# Shaping a minibinder for competence transcription factor

The target was competence transcription factor (CTF) from Bacillaceae, possibly a single domain of it.

Target sequence: MKVKENYIIHPDFMYIFGVFDRNAKLCTIVRELNRTFIVDKSPLEILNDSIRCIGFDLRGAMKTAQLFLGNKHMCPVMINPIHKICVFPNKSAKHPDAMWFNPTHIIRTNTLRRNTKVEFSNGLVIIVPSKLYSFNHKLQTADQYMKMTNRITNNPPTIKKGPKKGA

Starting binder sequence: MYKKISKKEKDNPEKFLQVLMDDFFNLQYLARIGGASKRFIRKELKEVKKELKDHYKKYGKSEDGNDLEDYVDDLIRRLR

Structure prediction before any mutation:
């Protein structure tokens, strides 16, 4: 399989996760709607490269999510607010074993024993090592975060940031 | 297999092989992190290998198909 040196997260991305090469270097399997490939960078490096491409950094993006959603341990991250690319992990972002998902392409989730079957819009199904309730909570939080950011984009604040209802 | 491969996917040799590769990567990940039992993963890897034989019968051997077969066999062996 051909190995890419770099990758900026594309709107067609479905998920990424780490894999170790022959030299025990952490690389990334990337699945887009129409292709799968390996990148010679860790998942966190790819996420950080992608957000730096628009002038931010991953740490700042994580703090922004915590501000909007509260101090949740595994908050979703807006990687690209221009193209509306949001990602969420199945476990702590600090772990190299976290899978990262694009909620936009997830159409269905079901239990499979202690794990979750995740179905994507292109028909692909994968098994994620998380209980269904836990995975759905993170997915719903990511959907909520996307809605909150879309509301800000479509209805810019007027500096009257009062006790308004909102996501 | 935990997923059925559609006729549309099976009618394209590259897409068929890509789905099998996707399944292998998912199972390899689960094996590495202990996300499912070794017995389950070995069973599913054997299903991937069975589908790969069907791909070979329909479209012939290929470098990518041979590589996938080697990857699957290696992982089955390591899970013993």
């Amino acid at each position: 399989m051909k190995v890419k040196e770099n990758y900026i997260i594309h709107p067609d991305f479905m998920y990424i996760f780490g894999v170790f090469d022959r030299n025990a270097k952490l690389c990334t399997i990337v699945r887009e709607l129409n292709r799968t490939f390996i990148v010679d960078k860790s998942p966190l490096e790819i996420l950080n490269d992608s957000i730096r491409c628009i002038g931010f950094d991953l740490r700042g993006a994580m703090k922004t999510a915590q501000l909007f959603l509260g101090n949740k341990h595994m908050c979703p991250v807006m990687i690209n607010p221009i193209h509306k690319i949001c990602v969420f992990p199945n476990k702590s972002a600090k772990h190299p074993d976290a899978m990262w998902f694009n909620p936009t392409h997830i159409i269905r989730t079901n239990t499979l024993r202690r794990n979750t079957k995740v179905e994507f819009s292109n028909g692909l199904v994968i098994i994620v090592p998380s209980k269904l309730y836990s995975f759905n909570h993170k997915l719903q939080t990511a959907d909520q975060y996307m809605k909150m950011t879309n509301r800000i984009t479509n209805n810019p604040p007027t500096i009257k940031k009062g006790p308004k209802k909102g996501a | 297999m935990y997923k059925k491969i559609s006729k549309k996917e099976k009618d394209n040799p590259e897409k068929f092989l890509q789905v099998l590769m996707d399944d292998f990567f998912n199972l390899q990940y689960l094996a590495r992190i202990g996300g499912a039992s070794k017995r389950f993963i070995r069973k599913e890897l054997k299903e991937v290998k069975k589908e790969l034989k069907d791909h070979y019968k329909k479209y012939g051997k290929s470098e990518d198909g041979n590589d996938l077969e080697d990857y699957v066999d290696d992982l089955i062996r390591r899970l013993r």

All structures and binding effects described here came from computation, and none was measured.

## The N-terminal loop and helix 2

Consider Y to A at binder position 2, which was predicted to weaken binding greatly. From the N-terminal loop, the tyrosine had rested against target V125, I126 and I127, a hydrophobic stretch of strand. Alanine found no lasting contact, the binder shifted, and its K3 came away from target V125. The large ring probably helped hold this end in place. The starting design remained the incumbent, the best design so far.

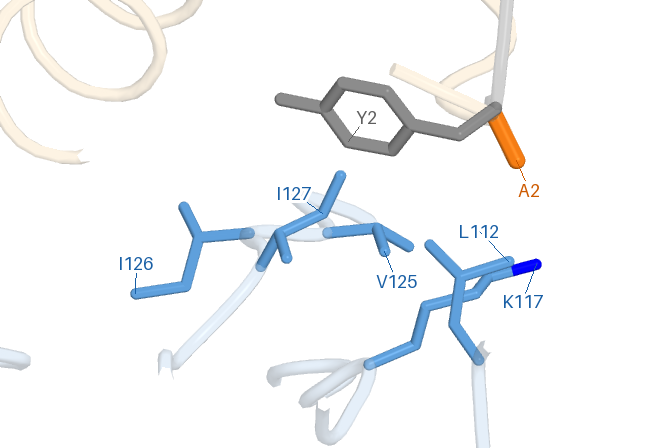
Y to A at position 2, with the old side chain in gray, the new one in orange, and target L112, K117, V125, I126 and I127 in blue. Only one of the repeated predictions is pictured each time, with dashes for its possible hydrogen bonds; the discussion ignores those that don't recur across predictions.

The mutant with I to T at position 33 was a keeper, expected to bind better. In helix 2, isoleucine had touched target D97 and P129, whereas threonine touched only D97. Hydrogen bonds also appeared from binder Y29 to target N90 and from binder D67 to the backbone of target M1. A smaller, polar side chain may have been a better neighbor for the charged aspartate. T33 was carried forward.

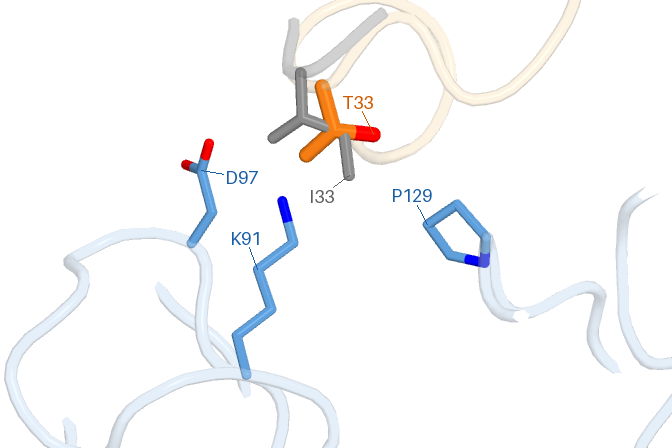
I to T at position 33, beside target K91, D97 and P129.

Per the model, Q to L at position 18 with Q to R at position 28, both in helix 2, probably lowered affinity. L18 lay against target R31 and R35 but could not reproduce glutamine's hydrogen bond to the backbone of target N34. Position 28 only grazed the target, at V19 before and at V19 and F20 afterward. Binder D67 also lost its bond to target M1. The missing hydrogen bonds were a plausible cause, though neither replacement was isolated, and both were discarded.

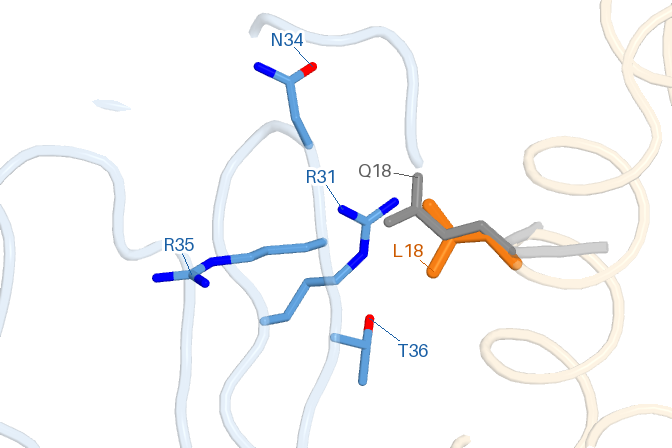
Q to L at position 18, among target R31, N34, R35 and T36.

Consider F to I at position 25 with Y to V at position 29, which made predicted binding far worse. In the incumbent, F25 had nestled against target M1, I29 and T36. Binder Y29, a helical turn away, had covered target F17, M99 and P129 while hydrogen bonding to N90 and the backbone of D97. The mutant could not be placed reliably on the target. Smaller, beta-branched side chains probably failed to fill the space left by the rings, although the loss could not be divided between them.

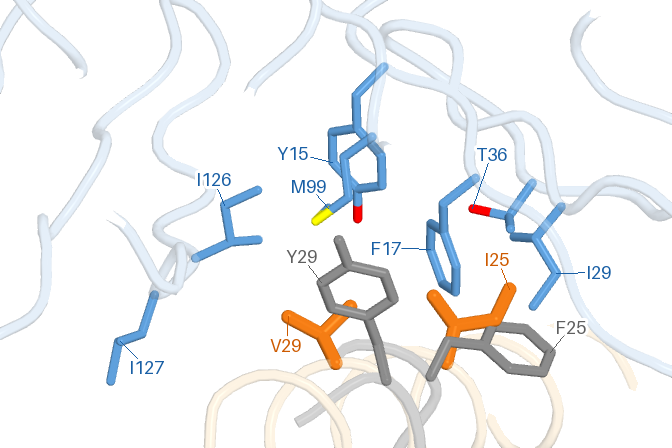
F to I at position 25 and Y to V at position 29, with target residues including F17, I29, T36 and M99.

The mutant with Y to M at position 2 and T to K at position 33 was dropped, with far poorer predicted binding. The incumbent's Y2 had contacted target I127 and its T33 had contacted target D97, but no trustworthy arrangement emerged for the mutant. Lysine near an aspartate might suggest a salt bridge, yet no benefit was evident in this pairing. Either replacement could have done the damage.

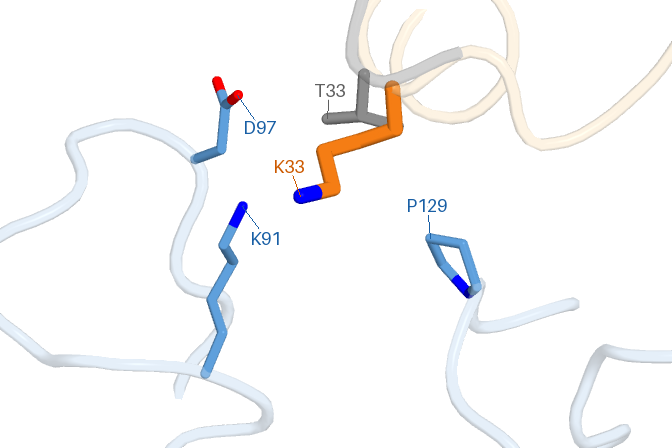
T to K at position 33, near target K91, D97 and P129.

## The loops on either side of helix 2

Per the model, K to R at position 3 with A to M at position 36 probably raised affinity. Lysine had touched target V125; arginine kept that contact, added L124 and hydrogen bonded to the backbone of G123. In the loop after helix 2, alanine had lacked a regular partner, while methionine reached target R113. Both loops thus engaged more of the target, which may have outweighed losing the bond from binder D67 to target M1. The replacements entered the incumbent together, their separate contributions unknown.

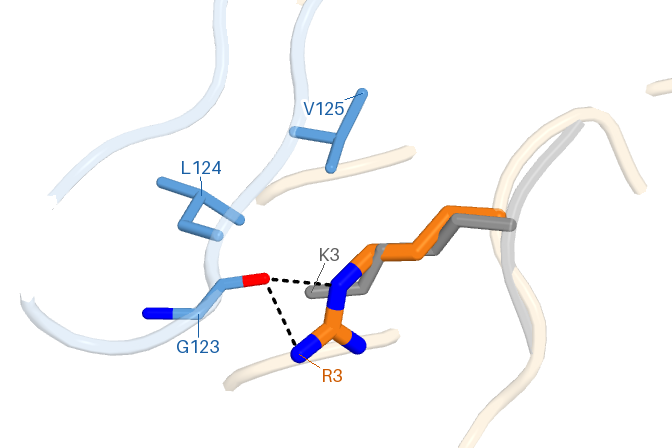
K to R at position 3, alongside target G123, L124 and V125.

Consider S to T at position 6, which left computed binding about where it was. Neither side chain made a persistent contact with the target from this loop position, so the added methyl group presumably had little to act on. The incumbent kept S6.

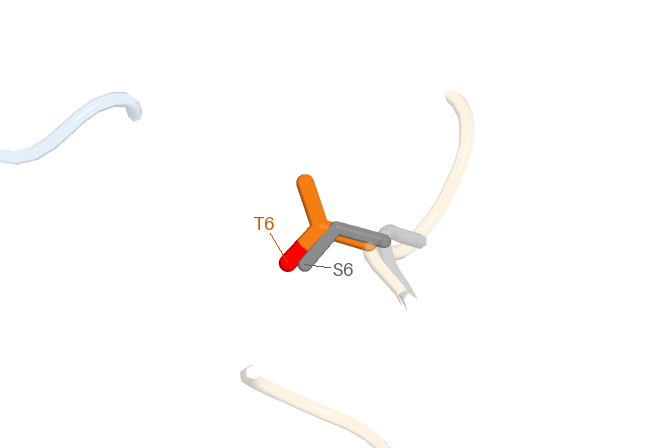
S to T at position 6, with no target residue near enough to be drawn.

The mutant with T to L at position 33 and G to S at position 35 was set aside, as it was expected to bind worse. L33 retained the contact with target D97 and added P129. In the adjoining loop, S35 preserved glycine's backbone hydrogen bond to target N115 and also touched P129. These added contacts did not explain the decline. A larger hydrophobic residue may have suited the aspartate poorly, or the loop may have needed glycine's flexibility.

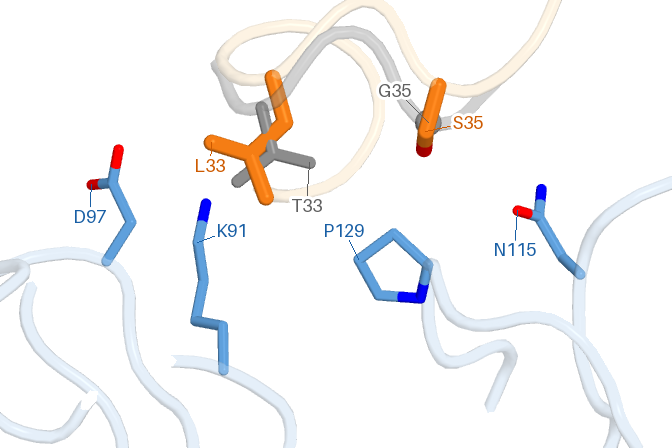
T to L at position 33 and G to S at position 35, with target K91, D97, N115 and P129.

## Polar side chains on helices 2 and 4

Per the model, R to N at position 32 probably cut affinity sharply. Arginine had formed a salt bridge with target D97, hydrogen bonded to the backbone of G18 and leaned on F20. The short, neutral asparagine sustained none of this, and binder Q18 also lost its bond to target N34. New contacts from binder Y2 to target I126 and binder Y29 to target D97 did not compensate. Both reach and positive charge seemed to matter, and R32 stayed.

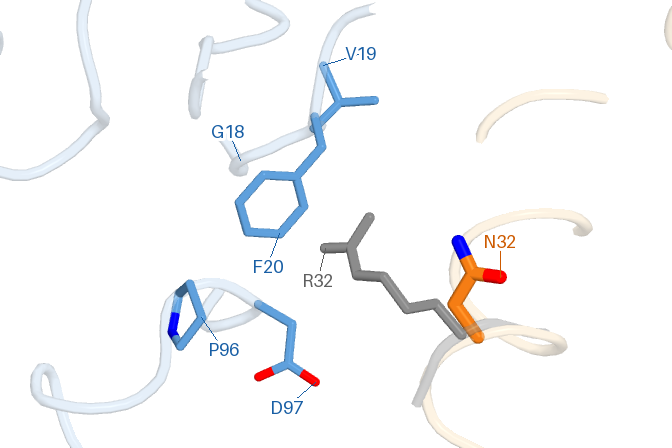
R to N at position 32, facing target G18, V19, F20, P96 and D97.

Consider Q to V at position 18, which worsened binding in the prediction. Glutamine's hydrogen bond to the backbone of target N34 gave way to glancing contacts with target R31 and T36. Valine is shorter and has no polar group on its side chain. This single replacement supported what the earlier leucine mutant had suggested, that the site favored a side chain able to bond to the target's backbone. The incumbent kept Q18.

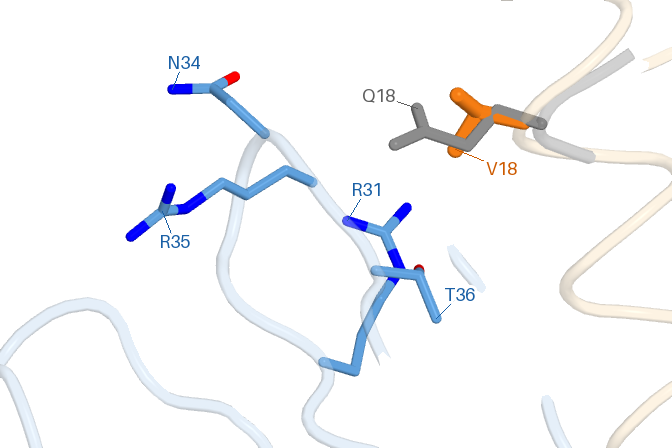
Q to V at position 18, with target R31, N34, R35 and T36.

The mutant with D to E at position 64 brought no real gain or loss in predicted binding. From helix 4, aspartate had only brushed target M1, and glutamate had no consistent partner. The charge was conserved and the contact had been marginal, which probably explained the indifference. The replacement was not adopted.

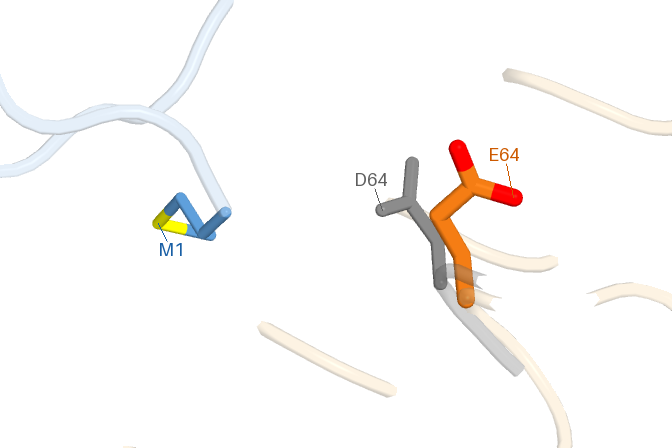
D to E at position 64, near target M1.

## Around the target's F17, I127 and P129

Per the model, Y to F at position 2 with Y to H at position 29 probably boosted affinity. F2 contacted target V125 as well as I127, a reasonable setting for a wholly nonpolar ring. H29 gave up tyrosine's hydrogen bond to target N90, but kept the contacts with F17, M99 and P129 and the bond to the backbone of D97, against which it now also rested.

Elsewhere, binder Q18 moved its backbone hydrogen bond from target N34 to T36, binder F25 gained target F17, and binder F40 left target I127. Slightly smaller rings may have let the interface settle differently, but neither replacement could be credited alone. Both joined the incumbent.

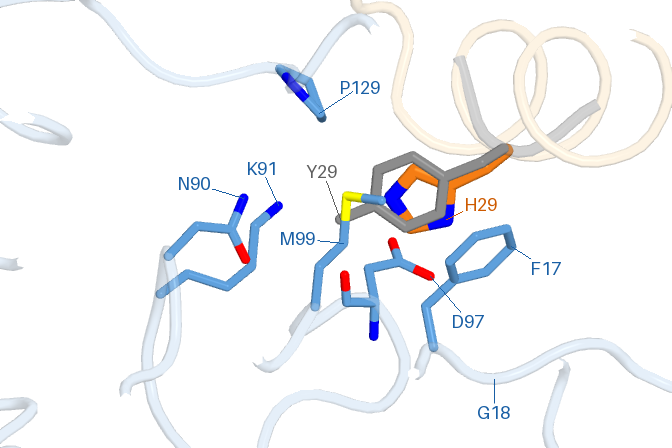
Y to H at position 29, with target residues including F17, N90, D97, M99 and P129.

Consider L to I at position 30, which reduced modelled binding. Leucine had spanned target I127 and P129, while isoleucine reached only I127. The two residues are equal in size, but isoleucine branches closer to the backbone, so shape was the likely difficulty. The incumbent kept L30.

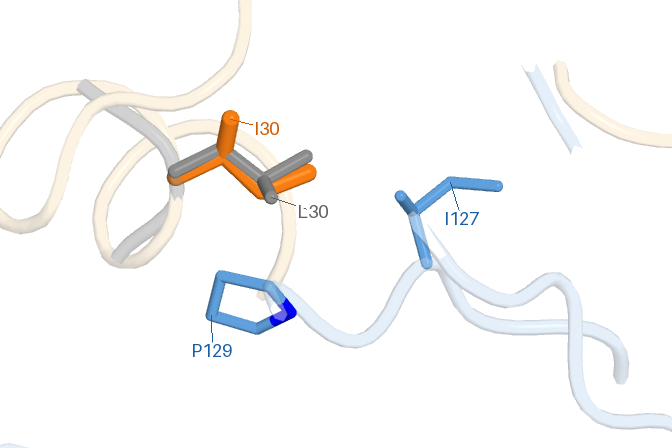
L to I at position 30, beside target I127 and P129.

The mutant with L to P at position 30 was rejected, predicted to bind far worse. Its placement on the target was too uncertain for contacts to be read. Proline lacks the backbone NH that the middle of a helix needs, so besides removing leucine's reach toward target I127 and P129, it probably distorted helix 2, which carried most of the interface.

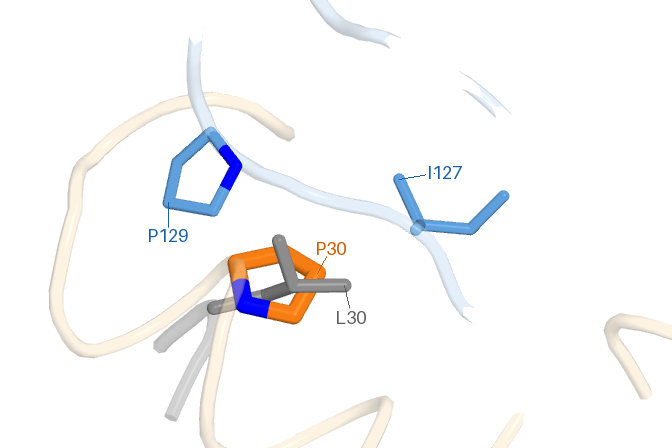
L to P at position 30, laid onto the incumbent's pose next to target I127 and P129.

Per the model, N to Y at position 26 probably lowered affinity a great deal. Asparagine had lain against target I126 and hydrogen bonded to the backbone of I127. Tyrosine still bonded there, but contacted target F17 and M99 instead of I126. Among other changes, binder F2 lost target V125, and binder R3 lost its bond to target G123 and approached the like-charged target R31. Accommodating the bulky ring apparently disturbed the surrounding interface, and N26 was retained.

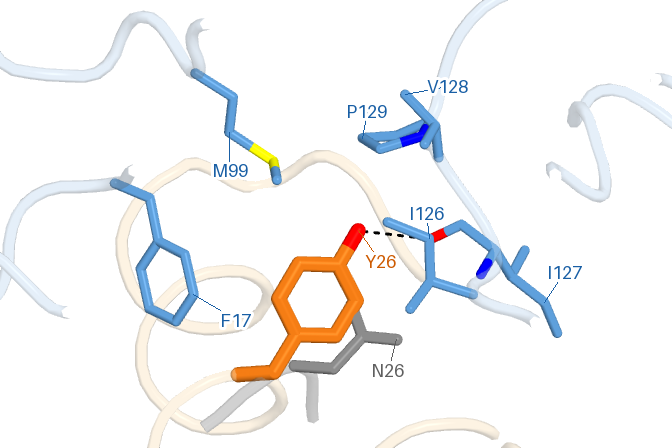
N to Y at position 26, with target residues including F17, M99, I126 and I127.

## The interface flanks and the target's N-terminus

Consider R to E at position 32 with Y to V at position 71, which severely impaired predicted binding. No dependable complex emerged. Glutamate put a negative charge where arginine had paired with target D97, and valine removed the helix 4 ring that had touched target M1. Repulsion would fit the earlier sensitivity of position 32, but a cost at position 71 could not be excluded. Neither replacement was kept.

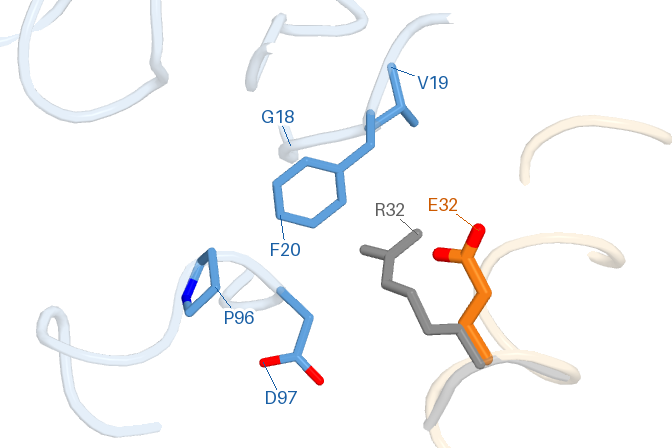
R to E at position 32, with target G18, V19, F20, P96 and D97.

The mutant with Q to L at position 18 and K to R at position 61 was dropped for weaker computed binding. Glutamine had touched target R35 and bonded to the backbone of T36, whereas leucine merely rested on T36. Binder F25 lost target F17, although binder R3 gained packing against target G123. Loop position 61 had no stable target contact with either residue, leaving position 18 the likelier cause, in line with its other mutants.

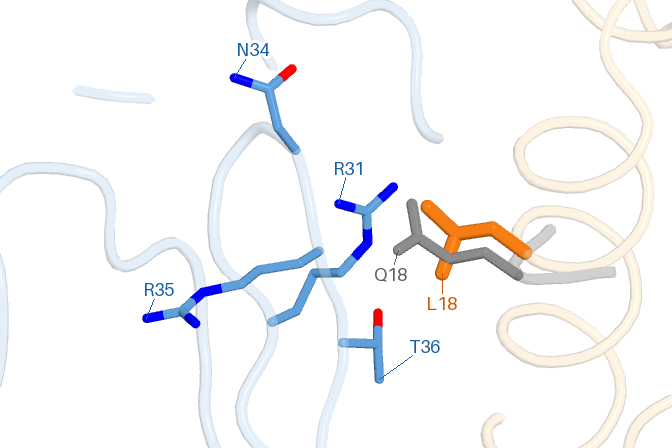
Q to L at position 18, shown with target R31, N34, R35 and T36.

Per the model, F to M at position 2 with M to E at position 21 probably reduced affinity steeply. M2 reached target V125 and I127, as the ring had, but E21 in helix 2 only skimmed target M1, where methionine had made a fuller contact. Binder H29 and M36 lost packing against target D97 and L112 respectively, while binder Q18 bonded to target N34 again in place of T36. A charge at a hydrophobic contact, the missing ring, or both could have been responsible. The incumbent stood.

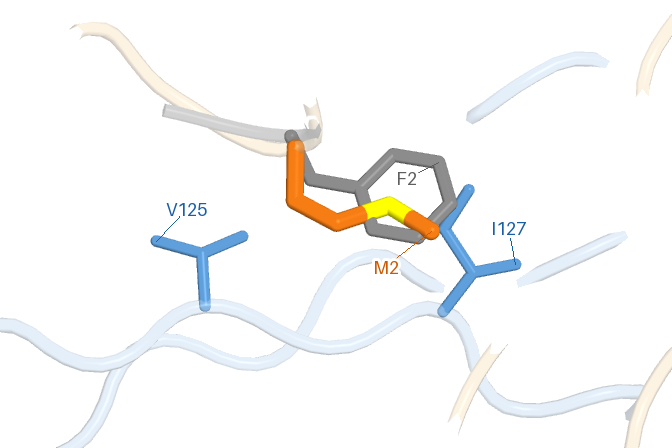
F to M at position 2, against target V125 and I127.

## The interface as a whole

The best design overall carried Y to F at position 2, K to R at position 3, Y to H at position 29, I to T at position 33 and A to M at position 36. It was predicted to bind far better than the start, and its interface was modelled with confidence.

Final binder sequence: MFRKISKKEKDNPEKFLQVLMDDFFNLQHLARTGGMSKRFIRKELKEVKKELKDHYKKYGKSEDGNDLEDYVDDLIRRLR

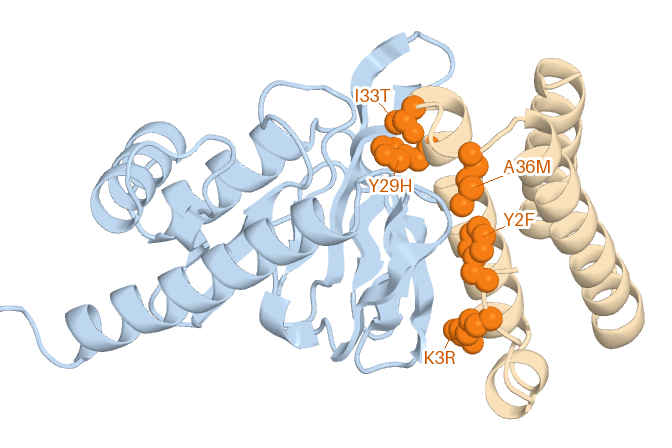
The whole final complex, with the target in pale blue, the binder in pale orange and the side chains that differ from the start as orange spheres.

The predictions favored an interface built on binder helix 2. Its center held rings at positions 25 and 29 against the surface around target F17, leucine at 30 spanning target I127 and P129, and a compact asparagine at 26. Polar partners flanked these: glutamine at 18 for the target's backbone, and arginine at 32 and a small, polar threonine at 33 for target D97. Binder D22 formed a salt bridge with target R31, though it was never varied.

In the binder's loops, the favored design had an aromatic residue at 2 and arginine at 3 along the target strand from G123 to I127, glycine at 35, and methionine at 36 against target L112 and R113. Binder M21 and Y71 gave target M1 hydrophobic company. Many of these preferences, like those at 25 and 29, rested on paired replacements and were less certain individually.

The predictions argued against alanine at binder position 2, aliphatic residues at 18, a bulky ring at 26, isoleucine or proline at 30, and giving up the long, positive side chain at 32.